Side-chain substitutions in a minibinder against the Pf1 integrase

The surface that the binder covers is a largely helical, hydrophobic stretch of the tyrosine recombinase domain of a putative integrase from Pseudomonas phage Pf1, bordered by acidic side chains and a glycine-rich loop. The 87-residue binder meets it mainly through its first and third helices. All structures described here, and every gain, loss or absence of change in binding, come from computation rather than measurement.

Target sequence: VELTFLSLDQVARLLEECKASTNNHTYPVALLCLATGARWEEAESLTRGAVHGGKVHYHRIKNRQSRSVPIPDELERLIFKVGMPGSGRLFMSCRAAFRCAYQRCGFQTPGQMTHILRHTFASHYMMGGGDILTLQRILGHSSITMTMRYAHLSPEHLASAMS

Starting binder sequence: SDSISRIVNRVGHDIYPDIIFFLTDDSPSSDKIEKEIEKLLKKLLKLADDVERLDPEEARRIRRIANRYRKAFKALKRRRRRRRRRR

Computed backbone of the complex, before any changes:
């Protein structure tokens, strides 16, 4: 099965539409997914206490798995600026708003809309020379087999295919 | 070789989030981020030059990574300039 991911130009277009959303949480949640590889539900349900030490600490209730992913200082500042105050969730539900923003982009990518951001992160991580084992850890994959779908995007693999 | 791989992975890890933030922030701080991205790309290309004789395969890999980001970044800078003019 061929993976669908967004080019950096398409990411720019999508983030512009997310930023234009009347739901002001759409943009930071999409940013988190693109910057950390989070699933939509992980980023959307993020609590204020889960952001510390220059990292976002994701916990997947389904599997009781947890992982920590570094984030840029600018992203950390943004999510605290935009996020709801207090000790609870940072963001309101915004999946429908994201879906609308995605549709406005007019992309010809028929895959899962909310998973597209995670696939985009993982794809760019590998194309940028990232280590597959580190990617496995970032994505929270219990088996390397799950991560191997991105292996063909590495510079070594791409160079071989083009020769 | 290990330190080279670590540097390349770190730059890739740093460049992508900076590009994402650059795409969406029109403030003066985004001008600083633009300079940082250019600095990191220049560092990658210099690294490729430095390792060329020792490991030409790795040098080609590094250049491919740097050139991919540079091409994308140039296009994104044009997009950002058009956005600013429309406002």
């Amino acid at each position: 099965v061929e993976l669908t991911f967004l080019s950096l130009d398409q990411v720019a277009r999508l983030l512009e539409e997310c930023k234009a959303s009347t739901n002001n949480h759409t943009y930071p949640v999409a940013l988190l997914c693109l910057a950390t590889g989070a699933r939509w539900e992980e980023a959307e349900s993020l609590t204020r206490g889960a952001v510390h030490g220059g990292k976002v600490h994701y916990h997947r209730i389904k599997n009781r798995q947890s992982r920590s992913v570094p984030i840029p200082d600018e992203l950390e500042r943004l999510i605290f600026k935009v996020g709801m105050p207090g000790s609870g969730r940072l963001f309101m539900s915004c999946r429908a708003a994201f879906r609308c923003a995605y549709q406005r982009c007019g992309f010809q990518t028929p895959g899962q809309m909310t998973h597209i951001l995670r696939h985009t992160f993982a794809s760019h991580y590998m194309m940028g020379g990232g280590d597959i084992l580190t990617l496995q850890r970032i994505l929270g994959h219990s088996s390397i087999t799950m991560t191997m779908r991105y292996a063909h995007l590495s510079p070594e693999h791409l160079a071989s295919a083009m020769s | 070789s290990d330190s080279i791989s670590r540097i390349v992975n770190r730059v890739g890890h740093d460049i992508y989030p900076d590009i994402i933030f650059f795409l969406t922030d029109d403030s003066p701080s985004s001008d600083k981020i633009e300079k940082e991205i250019e600095k990191l790309l220049k560092k990658l290309l210099k690294l490729a030059d430095d390792v060329e004789r020792l490991d030409p395969e790795e040098a080609r890999r590094i250049r491919r990574i740097a050139n991919r980001y540079r091409k994308a970044f140039k296009a994104l800078k044009r997009r950002r300039r058009r956005r600013r003019r429309r406002r």

Each mutant is built from and compared with the working design, the best binder up to that point. Substitutions always refer to the binder.

The first mutant combines p.Leu23Glu with p.Asp25Met and is predicted to bind worse. Binder Leu23, on helix 1, rests against target Val11 and Ala12, while Asp25, in the following loop, only grazes target Lys19. The mutant cannot be placed reliably on the target. A carboxylate facing nonpolar side chains is a plausible cause, although the two substitutions are not separated.

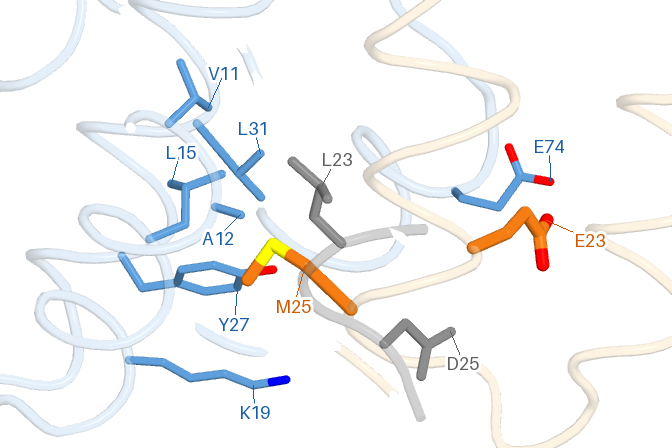
The p.Leu23Glu and p.Asp25Met mutant overlaid on the earlier pose near target Val11, Ala12 and Lys19, with old side chains gray, new ones orange and target residues blue. Throughout, dashed lines are the polar contacts of just the one model drawn; the text counts only contacts that most of the models share.

With p.Leu76Thr, the modelled interaction gets weaker. The leucine, on helix 3, makes only glancing contact with target Leu8 and Ala12, yet the mutant has no dependable binding pose. Threonine is smaller, more polar and less suited to a helix, so it may unsettle the binder itself.

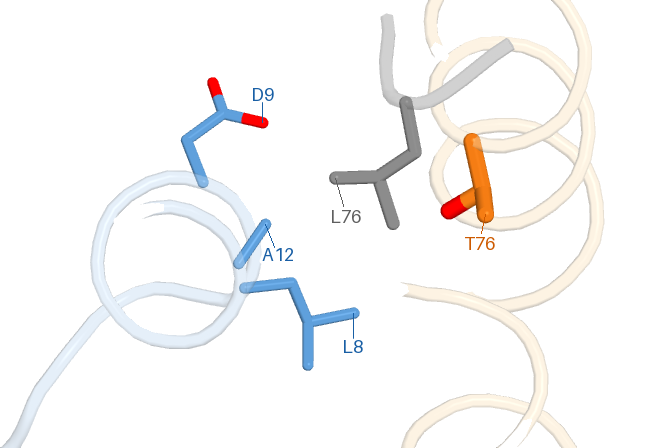
Substitution p.Leu76Thr beside target Leu8, Asp9 and Ala12.

The substitution p.Leu23Met leaves predicted binding about the same. Methionine keeps the leucine's contacts with target Val11 and Ala12 and also reaches Leu8. The patch appears to accept a longer, flexible nonpolar chain, but Leu23 stays in the working design.

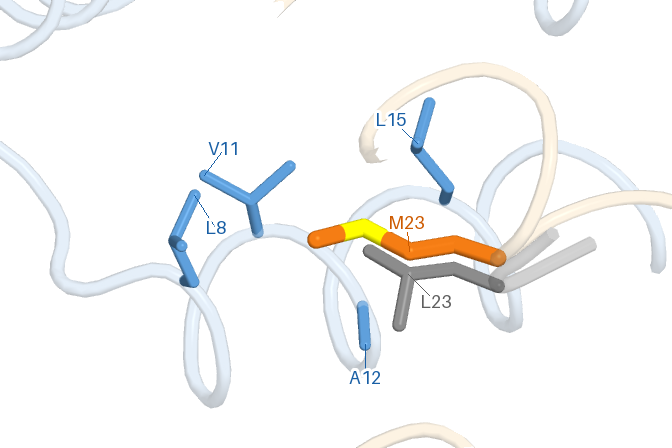
Substitution p.Leu23Met with target Leu8, Val11, Ala12 and Leu15.

Pairing p.Asn9Ser with p.Ile65Ala makes predicted binding weaker. Binder Asn9, on helix 1, brushes the target loop from Gly129 to Asp131, and Ile65, on helix 3, lies against target Gly128 and Pro155. No convincing complex emerges for the mutant. Alanine may be too short to cover that surface, but this pair alone cannot assign the loss.

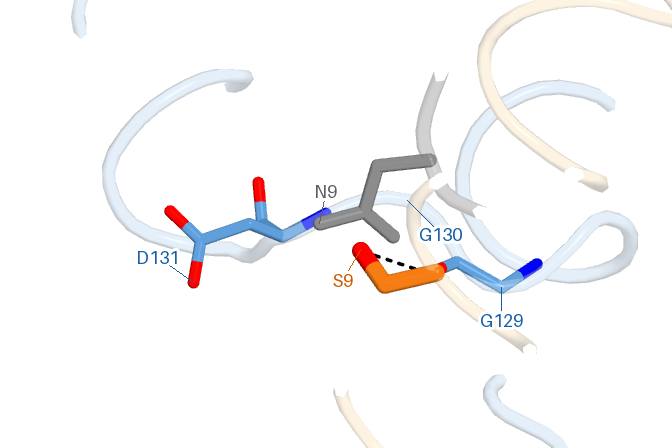
Substitution p.Asn9Ser near target Gly129, Gly130 and Asp131.

A mutant carrying p.Ile20Tyr and p.Arg68Leu is also predicted to bind worse, and its position on the target is uncertain. Binder Ile20, on helix 1, lightly touches target Val11, Leu15 and Leu31, while Arg68, on helix 3, leans on target Met127. Tyrosine could crowd the first site, leucine could lack the reach for the second, or both could contribute.

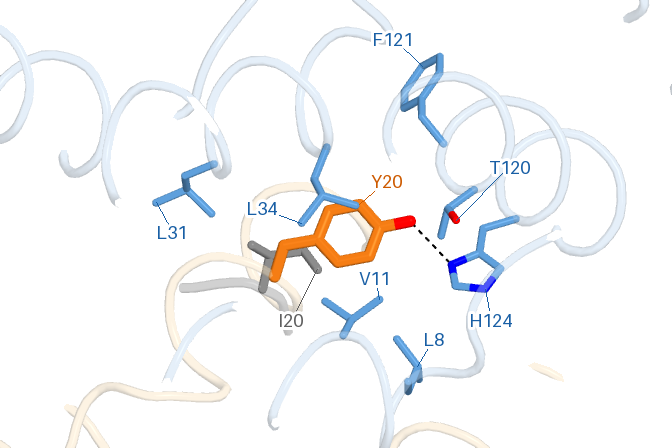
Substitution p.Ile20Tyr among target Val11, Leu31, Leu34 and Phe121.

With p.Pro17Val, the modelled interaction gets much stronger. Both proline and valine sit against target Pro72, so the local contact explains little. Elsewhere, binder Asn9 gains a hydrogen bond to target Tyr125 and binder His13 settles against target Phe121, while binder Ile33 leaves target Glu74. Proline lacks a backbone amide hydrogen and disturbs helices, so its removal probably lets helix 1 seat better. This mutant becomes the working design.

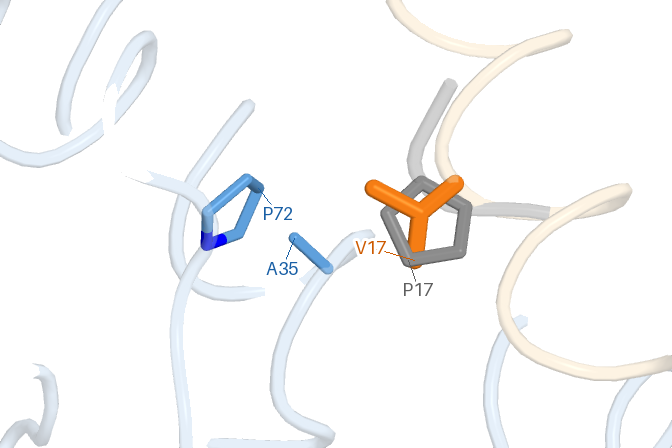
Substitution p.Pro17Val beside target Ala35 and Pro72.

Predicted binding is weaker for p.Leu76His. The leucine now lies against target Leu8, whereas histidine only skims Ala12. Further along helix 3, Arg79 loses its contact with target Ala12 and its salt bridge to target Glu16, and Arg83 no longer packs against that glutamate. Taken with the threonine result, this suggests that position 76 prefers a nonpolar side chain that supports the helix.

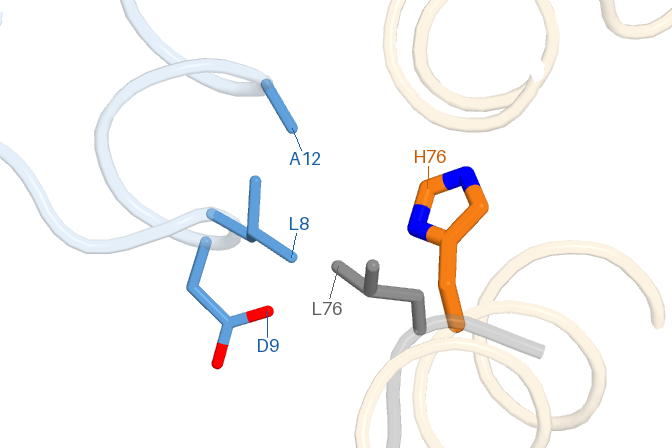
Substitution p.Leu76His near target Leu8, Asp9 and Ala12.

Introducing p.Thr24Ser at the end of helix 1 has little effect on predicted binding. Serine preserves the backbone hydrogen bond to target Lys19 and the contact with target Tyr27, and adds a hydrogen bond to that tyrosine. Either small hydroxyl residue seems adequate, and Thr24 is retained.

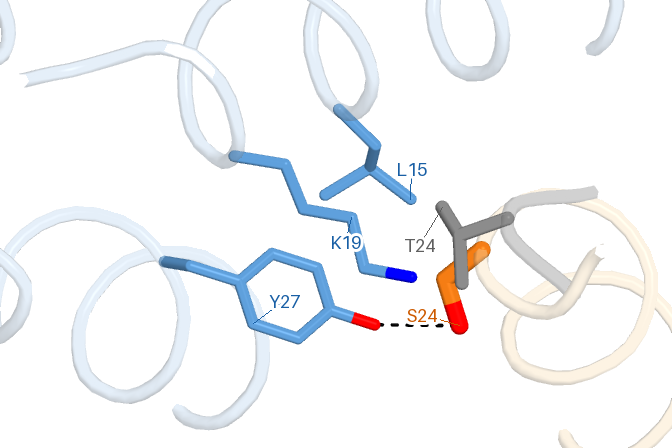
Substitution p.Thr24Ser with target Leu15, Lys19 and Tyr27.

Together, p.Ser5Arg and p.Leu23Met make the modelled interaction stronger. Binder Ser5, early in helix 1, has no lasting target contact, but arginine forms a salt bridge with target Glu156. Methionine extends the contacts of position 23 from target Val11 and Ala12 to Leu8 and Leu15, while binder Arg83 stops packing against target Glu16. The earlier neutral result for methionine points toward the arginine, but that test preceded p.Pro17Val, so the credit remains uncertain. Both substitutions enter the working design.

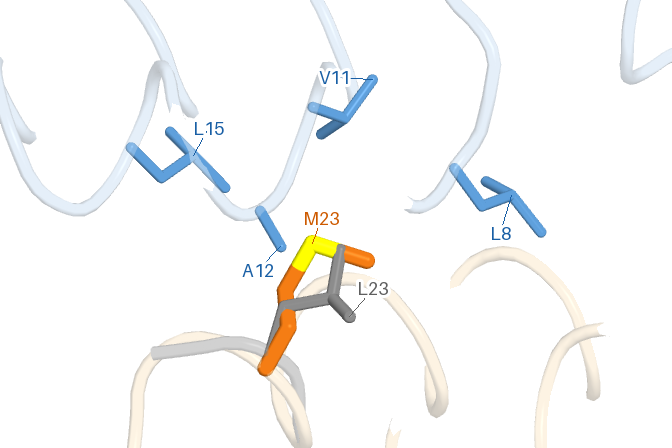
Substitution p.Leu23Met against target Leu8, Val11, Ala12 and Leu15.

The p.Arg68His mutant is predicted to bind worse. Histidine still touches target Met127, as arginine does, and binder Phe21 gains a contact with target Glu74, so the contacts do not account for the decline. Arginine's length or charge may matter, which would also fit the earlier mutant containing leucine here.

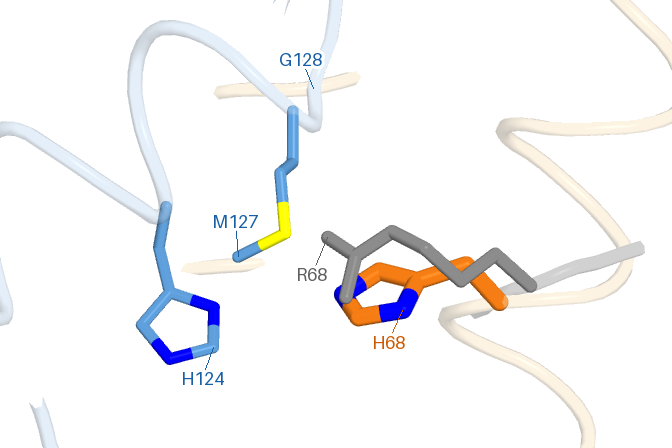
Substitution p.Arg68His near target His124, Met127 and Gly128.

For p.Arg83Tyr, predicted binding is essentially unchanged. Near the end of helix 3, a salt bridge to target Glu16 gives way to packing against the same residue. Binder Arg61 gains contact with target Pro155 and binder Met23 loses target Leu15. This peripheral charge pair appears replaceable, although the working design keeps Arg83.

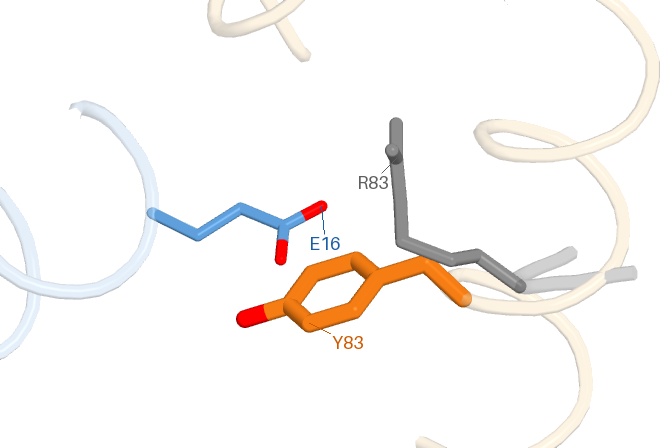
Substitution p.Arg83Tyr beside target Glu16.

When p.Met23Leu accompanies p.Arg79Tyr, the modelled interaction gets weaker. The restored leucine contacts only target Ala12, giving up Leu8, Val11 and Leu15. On helix 3, tyrosine replaces the salt bridges to target Asp9 and Glu16 and the packing on Ala12 with a hydrogen bond to Glu16. Binder Tyr69 also leaves target Leu8. Nonpolar coverage and charge pairing diminish together, so neither substitution can be singled out.

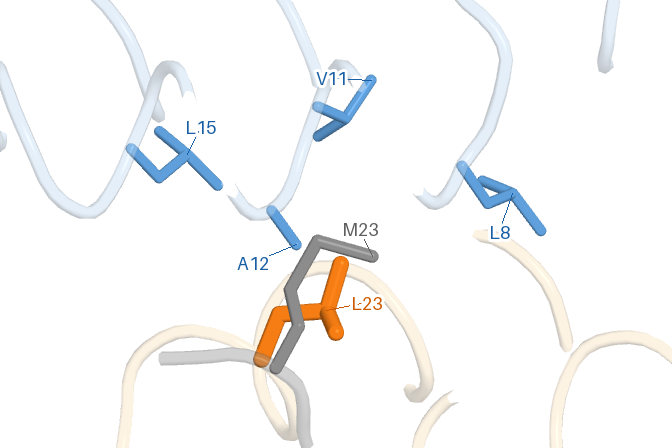
Substitution p.Met23Leu with target Leu8, Val11, Ala12 and Leu15.

The combination of p.Ile20Lys and p.Asp25Arg is predicted to bind far worse and yields no trustworthy pose. Binder Ile20 and Asp25 touch the target only lightly, but their surroundings suggest an explanation. Lysine would bring a charge among target Val11, Leu15 and Leu31, and arginine would approach the like charge of target Lys19. Either could be responsible.

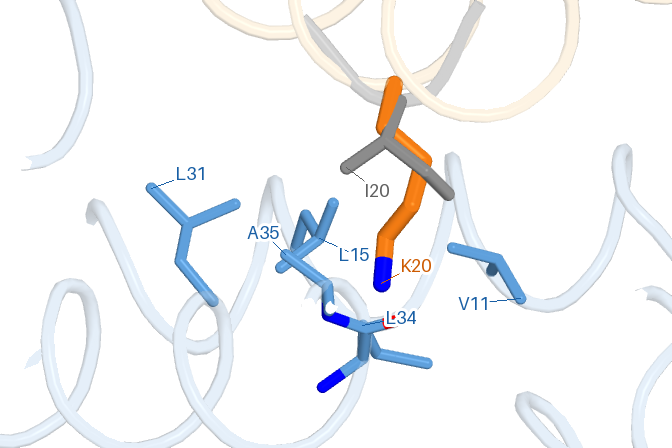
The p.Ile20Lys and p.Asp25Arg mutant overlaid on the earlier pose near target Val11, Leu15, Leu31 and Leu34.

With p.Tyr16Phe, predicted binding is much weaker. The tyrosine, on helix 1, nestles among target Leu8, Leu34, Phe121 and His124 and hydrogen bonds to the backbone of Leu34. Phenylalanine keeps the other neighbours but loses both the bond and the packing at Leu34, and binder Met23 slips away from target Leu15. Since only a hydroxyl is removed, that group very likely anchors the ring by satisfying a polar backbone site in an oily setting.

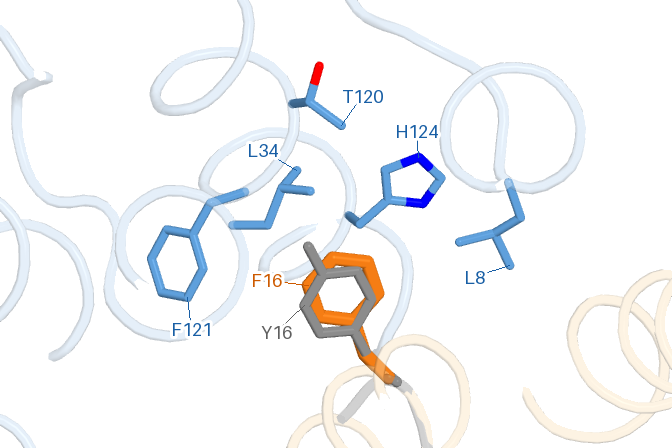
Substitution p.Tyr16Phe among target Leu8, Leu34, Phe121 and His124.

On its own, p.Asn9Ser makes the modelled interaction stronger. Asparagine presses on target Gly130, whereas serine only brushes Tyr125 and the loop from Gly129 to Asp131, and binder Tyr69 loses target Leu8. No new bond explains the gain, though a smaller side chain may fit more easily against the loop. The result casts suspicion on p.Ile65Ala in the earlier pair, although the backgrounds differ. Serine is carried forward.

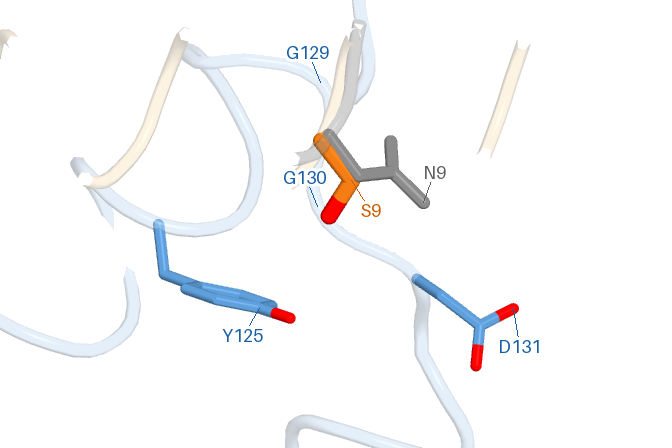
Substitution p.Asn9Ser near target Tyr125, Gly129, Gly130 and Asp131.

This mutant is the best design overall. It differs from the start by p.Ser5Arg, p.Asn9Ser, p.Pro17Val and p.Leu23Met, all on helix 1, and is predicted to bind far better, with a confidently modelled interface.

Final binder sequence: SDSIRRIVSRVGHDIYVDIIFFMTDDSPSSDKIEKEIEKLLKKLLKLADDVERLDPEEARRIRRIANRYRKAFKALKRRRRRRRRRR

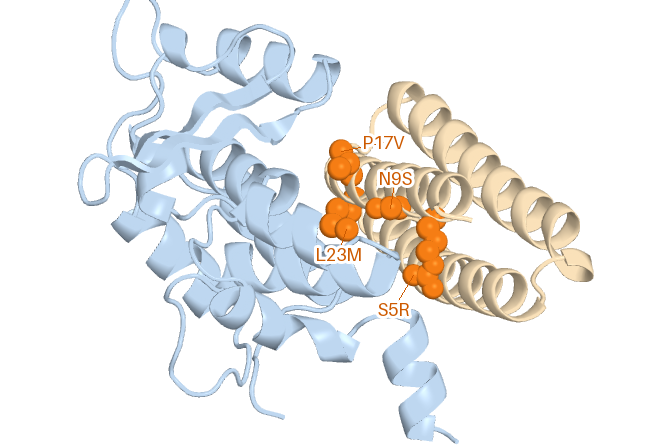
The final complex, with the target pale blue, the binder pale orange and the side chains that differ from the start as orange spheres.

For this target, the predictions favor a first helix that presents tyrosine at binder position 16, with its hydroxyl directed at the backbone of target Leu34. They favor valine over proline at 17, a small residue at 9, and methionine or leucine at 23 over the target patch around Val11 and Ala12. Position 24 accepts threonine or serine. On helix 3, the favored residues are leucine at 76 against target Leu8, arginine at 68 against target Met127 and, less certainly, isoleucine at 65. Arginines at binder positions 5, 61 and 79 complement target Glu156, Asp9 and Glu16, though none is tested alone, while position 83 tolerates tyrosine.

The predictions argue against removing the Tyr16 hydroxyl, keeping proline at 17, or placing threonine or histidine at 76 and histidine at 68. On the weaker evidence of paired substitutions, they also discourage charge at 20 or 23 and a bulky ring at 20, where the binder faces the target's hydrophobic surface.